The starting design is a 124-residue nanobody that sits against a largely helical face of a phosphopantetheine-binding protein from Actinomycetes.

Target sequence: MWDDRFEQILRPFLPFLPPQEELTPESDLKDLGLDSLGTVQLLGTLEEDYQVRFRDSALTMDTFRTAGVLWDTVRGMLQSTAS

Starting binder: AVQLQASGGGFVQPGGSLRLSCAASGFTFSSSLMGWFRQAPGKEREFVSYIFIPLDLTYYADSVKGRFTISRDNSKNTVYLQMNSLRAEDTATYYCAKLNYGGPPGSVDAADYWGQGTQVTVSS

Computed backbone of the complex, before any changes:
């Protein structure tokens, strides 16, 4: 799944997610409170923390639909950077 | 080199409308965060709006919500600010900027590059 680092970065941008509730790959980020401002800030935080750059193919509405899709996108960029 | 050229300012009566344009070059426009700021005489430059172009995500200062609309045309590398229901307090020089995402929201410190300003004057 994802590491603790990803979840620690993501949870502050999800004000509607209770602290005790589990974040799952199917969790809808918009329903959990991710808004336009939060999306832009989250993107910047992920790029800085993971030292990756979201390219045009990763910059789609689908990328930020669920926690699982977002993680898969980040993971794919990390694997490409390591090559 | 990054170039941002703002235009479309002018003189307008209260309740009127203007549309500002910001033509951009020297960077990948379609993946950028672009914004508008304004500065009235004797005041600090303040945030108006931004757009994250890849996802068409917009954000507005409270003072302009519902009256101003930011948009873009990727084929022209241009950002627009449609200003409706203009008031005297909207009188200012308006600046477009290329912003870095992850910076403080609504801060002038978030701007990497500034365009030259265009004057908007709202008066009876």
């Amino acid at each position: 799944m994802w590491d603790d680092r990803f979840e620690q970065i993501l949870r502050p941008f999800l004000p509607f997610l209770p602290p005790q509730e589990e974040l799952t790959p199917e969790s809808d980020l918009k329903d959990l409170g991710l808004d336009s401002l939060g999306t832009v800030q989250l993107l910047g935080t992920l790029e800085e923390d993971y030292q990756v750059r979201f390219r045009d193919s990763a910059l789609t509405m689908d990328t930020f639909r669920t926690a699982g899709v977002l993680w898969d996108t980040v993971r794919g960029m990390l694997q490409s950077t390591a090559s | 080199a990054v170039q941002l050229q703002a235009s479309g300012g002018g003189f307008v009566q209260p309740g009127g409308s203007l549309r500002l344009s910001c033509a951009a070059s020297g960077f990948t426009f379609s993946s950028s965060l672009m914004g508008w700021f304004r500065q009235a005489p004797g005041k600090e430059r303040e945030f108006v709006s931004y757009i994250f172009i890849p996802l068409d995500l917009t954000y507005y200062a409270d003072s302009v919500k519902g009256r101003f609309t930011i948009s873009r045309d990727n084929s022209k590398n241009t950002v627009y600010l449609q200003m409706n229901s203009l008031r005297a307090e909207d009188t200012a020089t308006y600046y477009c900027a290329k912003l870095n995402y992850g910076g403080p929201p609504g801060s002038v410190d978030a701007a990497d590059y500034w365009g030259q300003g265009t004057q908007v004057t709202v008066s009876s």

Every structure and binding outcome here is a computed prediction, with no experiment behind it. Residues are numbered sequentially along each chain, not by an antibody scheme.

The binder's CDR2 supplies much of the interface. Its Y50 and Y59 rest on target L37, its L57 on target S36 and T39, and its F52, P54 and L55 on a mostly hydrophobic surface running from target V40 and L43 to L59, T60, M61 and F64. From CDR3, Y101 lies across target V40, L43 and E47, while P105 meets target L37. Each candidate edits the running best, which is initially this design.

## Candidate 1: G102R+D109G

In CDR3, G102 only grazes target G44, and D109 has no lasting contact. Is G102R+D109G predicted to enhance affinity, reduce it or leave it alone?

It enhances predicted affinity, and the pair is carried forward. R102 lies against target E47 and R53, forming a salt bridge with E47 despite the like charge on R53. Binder L57 also picks up target M61, and binder V108 meets target Q41. The arginine is the likelier contributor, but this candidate cannot separate the edits.

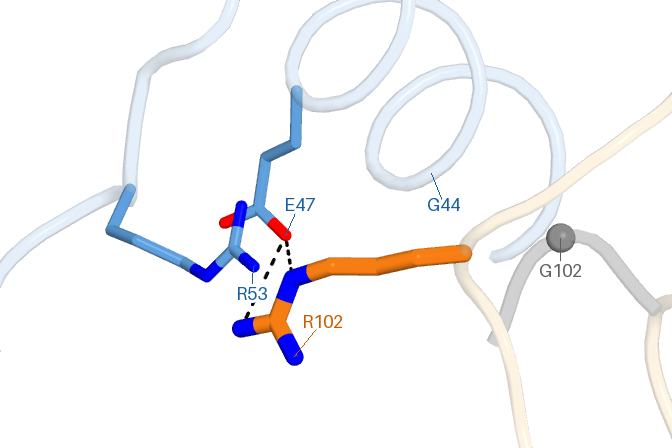
G102R is shown with the old residue in gray, the new one in orange, and target G44, E47 and R53 in blue. Throughout, dashed lines are the polar contacts of just the one model drawn; the description keeps to bonds found in a majority of the models.

## Candidate 2: S31T

S31, in CDR1, has no stable hold on the target. Say we introduce S31T: gain, loss or no real change?

No real change is predicted, and the running best stands. T31 merely brushes target D56, so its extra methyl group probably finds little to do.

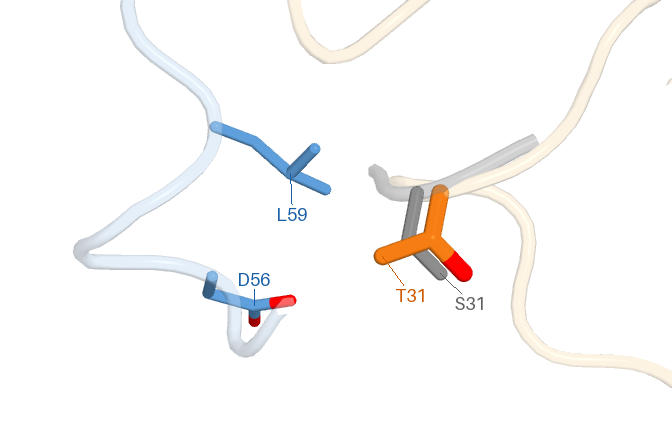
S31T is shown with target D56 and L59.

## Candidate 3: Y50A+L57W

In CDR2, Y50 touches target L37, and L57 touches target S36, T39 and M61. How does predicted affinity respond to Y50A+L57W?

It falls sharply, and the pair is discarded. No reliable bound arrangement emerges, so the new contacts are unknown. Losing the tyrosine ring, crowding the interface with tryptophan, or both could be responsible.

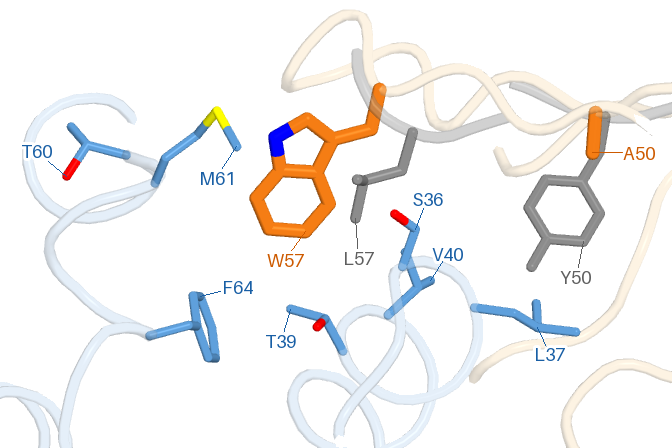
Y50A+L57W is shown with target S36, L37, T39, V40, T60, M61 and F64.

## Candidate 4: G106L

G106, in CDR3, makes no consistent contact. Does G106L leave affinity where it is?

No, predicted affinity increases, and the edit joins the running best. L106 settles against target L37, plausibly burying more of that hydrophobic side chain. Elsewhere, binder Y50 reaches target V40, and binder Y101 touches target G44 and hydrogen-bonds to E47, while binder V108 leaves target Q41.

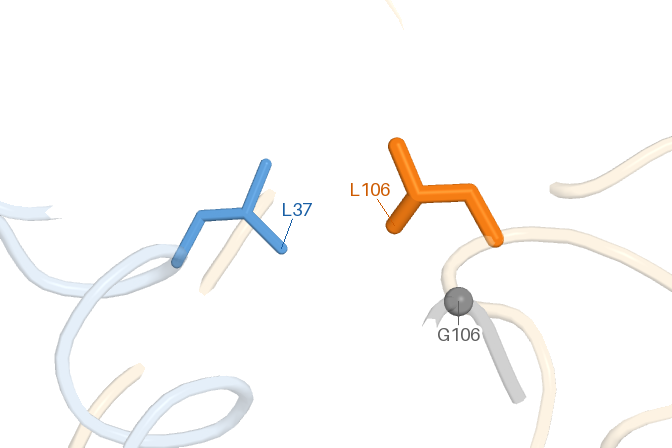
G106L is shown beside target L37, with the old binder laid onto the new pose.

## Candidate 5: R102G

Binder R102 now touches target G44, E48 and R53 and forms salt bridges with E47 and E48. Does binding survive R102G intact?

No, predicted binding weakens, so arginine stays. Glycine keeps no stable contact, having no side chain to reach the glutamates. Because D109G remains in place, this reversal shows that R102 contributes in its own right.

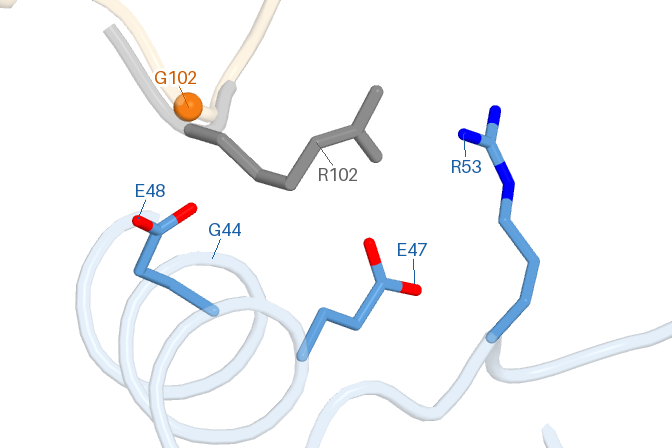
R102G is shown with target G44, E47, E48 and R53.

## Candidate 6: P54S+L55G

In CDR2, P54 rests on target L59, and L55 on target L59, T60, M61 and F64. Would you class P54S+L55G as affinity-enhancing, affinity-reducing or neutral?

It is predicted to be strongly affinity-reducing and is dropped. The binder can no longer be placed with confidence. Removing nonpolar cover from this patch is a likely cause, though the pair cannot apportion the blame.

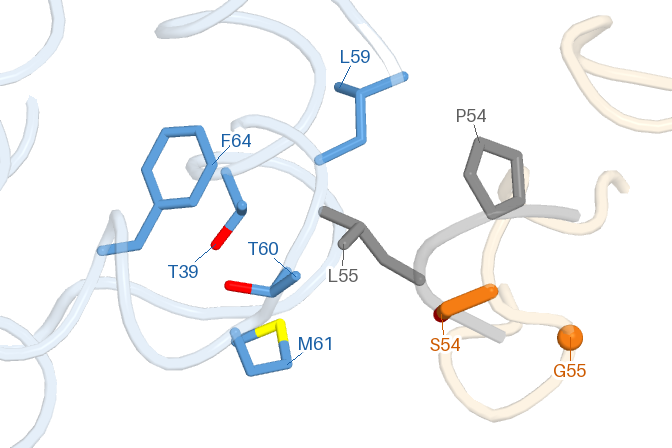
P54S+L55G is laid onto the earlier design's pose, with target T39, L59, T60, M61 and F64.

## Candidate 7: S31T

With G106L in place, binder S31 still lacks a steady partner. If we make S31T here, does binding gain, lose or stay level?

Predicted binding stays about level, and serine is retained. T31 now leans on target L59, but that contact apparently adds little.

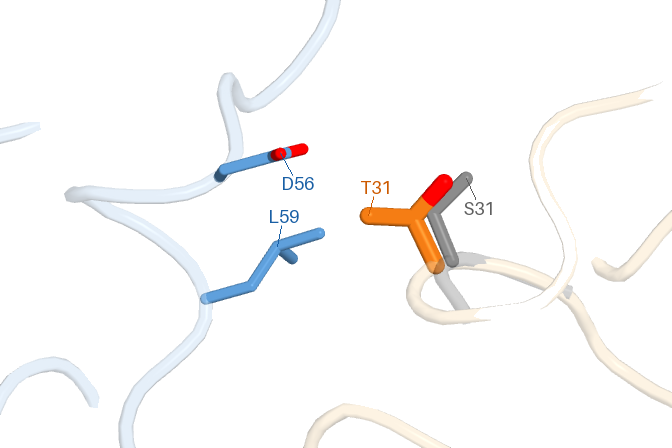
S31T is shown near target D56 and L59.

## Candidate 8: L99I

L99, in CDR3, has no persistent contact with the target. What does L99I do to predicted affinity?

It holds steady, and the edit is not kept. I99 also stays clear of the target, which probably explains why moving the branch point matters little. Binder P105 takes over from Y101 in touching target V40.

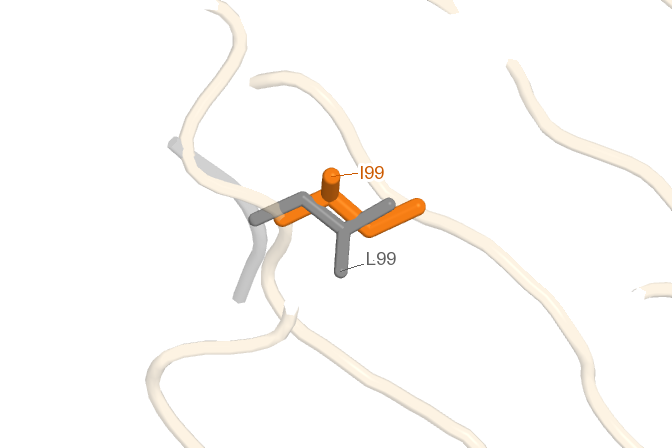
L99I is shown with no target residue close enough to draw.

## Candidate 9: R102Q

Binder R102 pairs with target E47 and E48 and lies against G44 and R53. Does R102Q leave affinity intact?

No, predicted affinity drops, and arginine remains. Q102 touches target G44 and E47 and hydrogen-bonds to E47, but misses E48 and R53. A shorter, neutral side chain seems unable to make up for the lost reach and salt bridges.

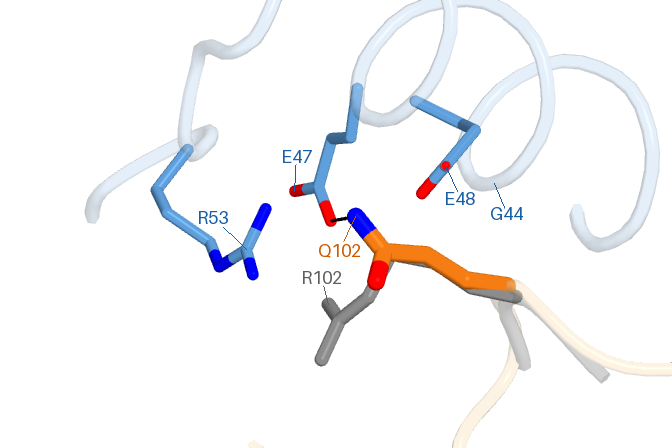
R102Q is shown with target G44, E47, E48 and R53.

## Candidate 10: L55V

Binder L55 nestles among target L59, T60, M61 and F64. Does binding come through L55V unharmed?

No, predicted binding weakens greatly, so leucine stays. V55 reaches only target M61. Binder L57, Y101 and R102 also lose target M61, V40 and G44, respectively, and new hydrogen bonds from binder S31 to target D56 and binder Y50 to the target S36 backbone do not compensate. Valine is hydrophobic but shorter and branched nearer the backbone, suggesting that this patch needs leucine's reach and shape.

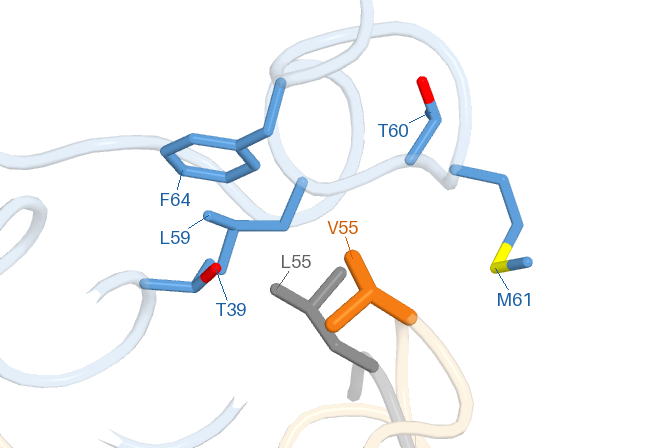
L55V is shown with target T39, L59, T60, M61 and F64.

## Candidate 11: F52S+Y101I

F52 in CDR2 and Y101 in CDR3 both cover target V40 and L43, and Y101 also touches target G44 and hydrogen-bonds to E47. Should F52S+Y101I count as enhancing, reducing or neutral for affinity?

It reduces predicted affinity severely and is set aside. No dependable binding pose remains. Stripping the aromatic rings plausibly uncovers the helix's hydrophobic face, but neither edit is tested alone.

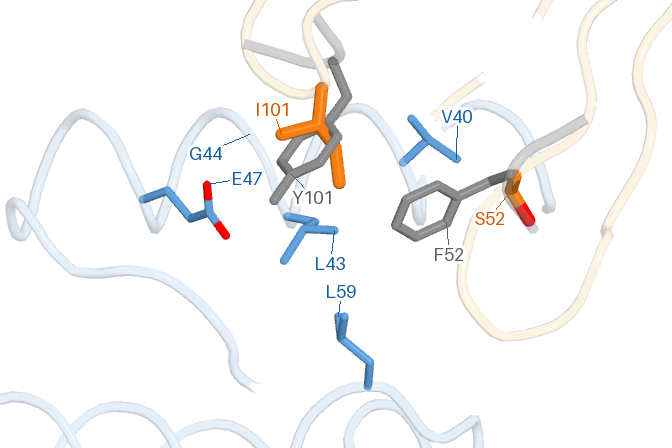
F52S+Y101I is laid onto the earlier design's pose, with target V40, L43, G44, E47 and L59.

## Candidate 12: Y59A

Y59, in CDR2, lies against target L37. Suppose we make Y59A: gain, loss or little difference?

A loss is predicted, so tyrosine stays. A59 scarcely reaches L37, suggesting that the ring provides useful cover for that leucine. Binder R102 also loses its packing and salt bridge with target E48, which may add to the cost.

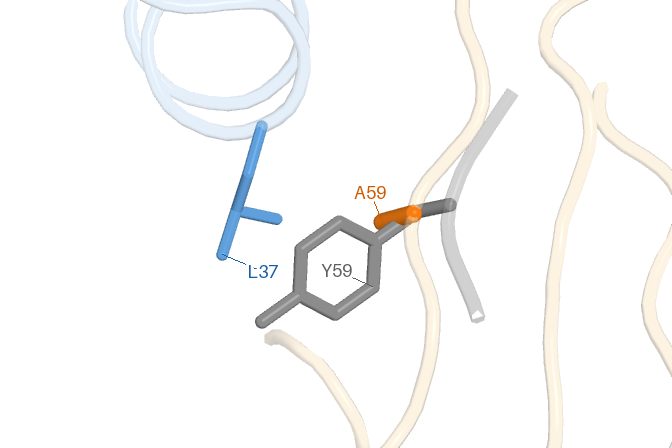
Y59A is shown with target L37.

## Candidate 13: Y50L

Binder Y50 contacts target L37 and V40. How does predicted affinity change with Y50L?

It holds about steady, and the running best keeps tyrosine. L50 only skims target L37, but binder L33 now meets target V40 and binder F52 meets target L59. These neighbours may make up for the missing ring.

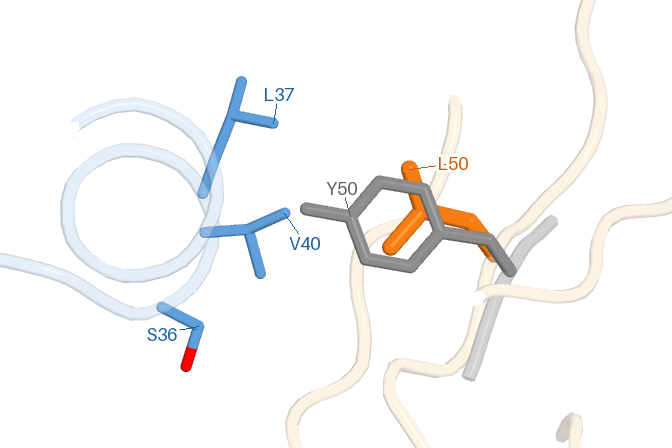
Y50L is shown with target S36, L37 and V40.

## Candidate 14: G103L

G103, in CDR3, has no regular partner on the target. Does G103L preserve affinity?

Yes, predicted affinity is essentially unchanged, and the edit is not adopted. L103 finds no partner either, while binder P105 gains target L37 and binder Y101 loses target V40. Added hydrophobic bulk seems to offer little without a surface to cover.

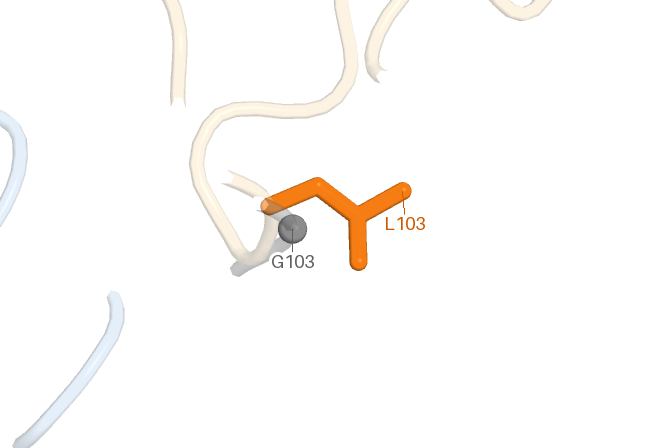
G103L is shown with no target residue near enough to draw.

## Candidate 15: R102Y

Binder R102 spans target G44 and R53 and forms salt bridges with E47 and E48. Does binding survive R102Y intact?

Yes, predicted binding is about the same, so the running best stands. Y102 lies along target G44, E47 and E48 and hydrogen-bonds to E47. Since glycine and glutamine fall short, the likely requirement is a large side chain that spreads along the helix with a polar tip, whether charged or not.

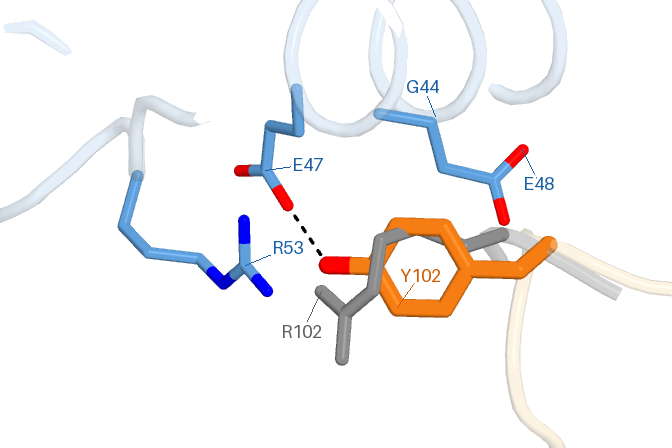
R102Y is shown with target G44, E47, E48 and R53.

## Candidate 16: P54A

P54, in CDR2, rests on target L59. Is P54A affinity-enhancing, affinity-reducing or neutral?

It is predicted to be affinity-enhancing and is carried forward. A54 keeps the L59 contact. Hydrogen bonds appear from binder S31 to target D56, and from binder Y50 to the side chain and backbone of target S36. Meanwhile, binder Y50, F52 and L55 lose their packing against target L37, V40 and M61, respectively. Releasing proline's backbone constraint may let the loop settle better, though these mixed changes do not clearly explain the gain.

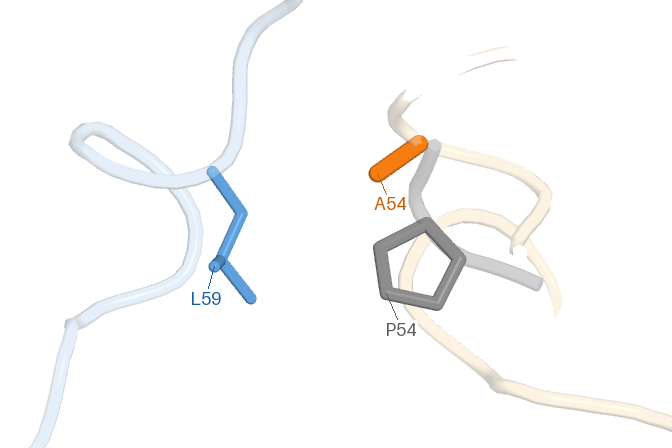
P54A is shown with target L59.

## Candidate 17: S31T

Binder S31 now touches target D56 and hydrogen-bonds to it. Say we make S31T in this setting: gain, loss or no real change?

No real change is predicted, and serine stays. T31 preserves both interactions, presumably because it offers the same hydroxyl group.

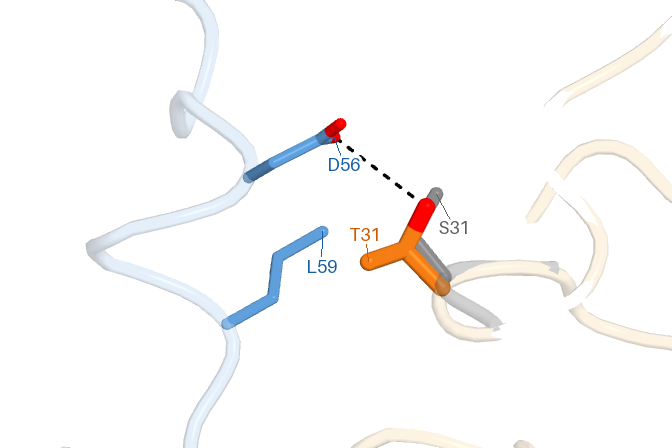
S31T is shown alongside target D56 and L59.

## The resulting design

The overall best carries P54A+G102R+G106L+D109G. It is predicted to bind far better than the starting design, with moderate confidence in the modelled interface.

Final binder: AVQLQASGGGFVQPGGSLRLSCAASGFTFSSSLMGWFRQAPGKEREFVSYIFIALDLTYYADSVKGRFTISRDNSKNTVYLQMNSLRAEDTATYYCAKLNYRGPPLSVGAADYWGQGTQVTVSS

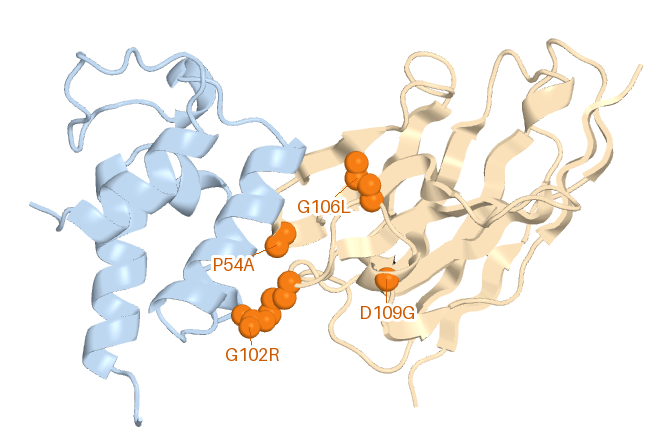
The whole final complex is shown with the target in pale blue, the binder in pale orange, and side chains that differ from the start as orange spheres.

The predictions favor well-fitted hydrophobic cover with polar contacts around it. The clearest preference is for leucine at binder position 55, reaching target L59, T60 and F64, with alanine preferred over proline beside it at 54. Binder Y59 and L106 supply the bulk that covers target L37. Binder F52 and Y101 place aromatic rings against target L43, though the evidence supports them only as a pair. Binder position 102 does best with a large, polar-tipped side chain, arginine or tyrosine, facing target E47 and E48.

The predictions argue against shortening binder residues 55, 59 or 102, removing the rings at 52 and 101 together, or combining Y50A with L57W. They are largely indifferent to S31T, Y50L, L99I and G103L, although Y50L is tested only before binder Y50 gains its hydrogen bonds to target S36. Overall, they reward extra bulk only where it reaches a matching surface on the target.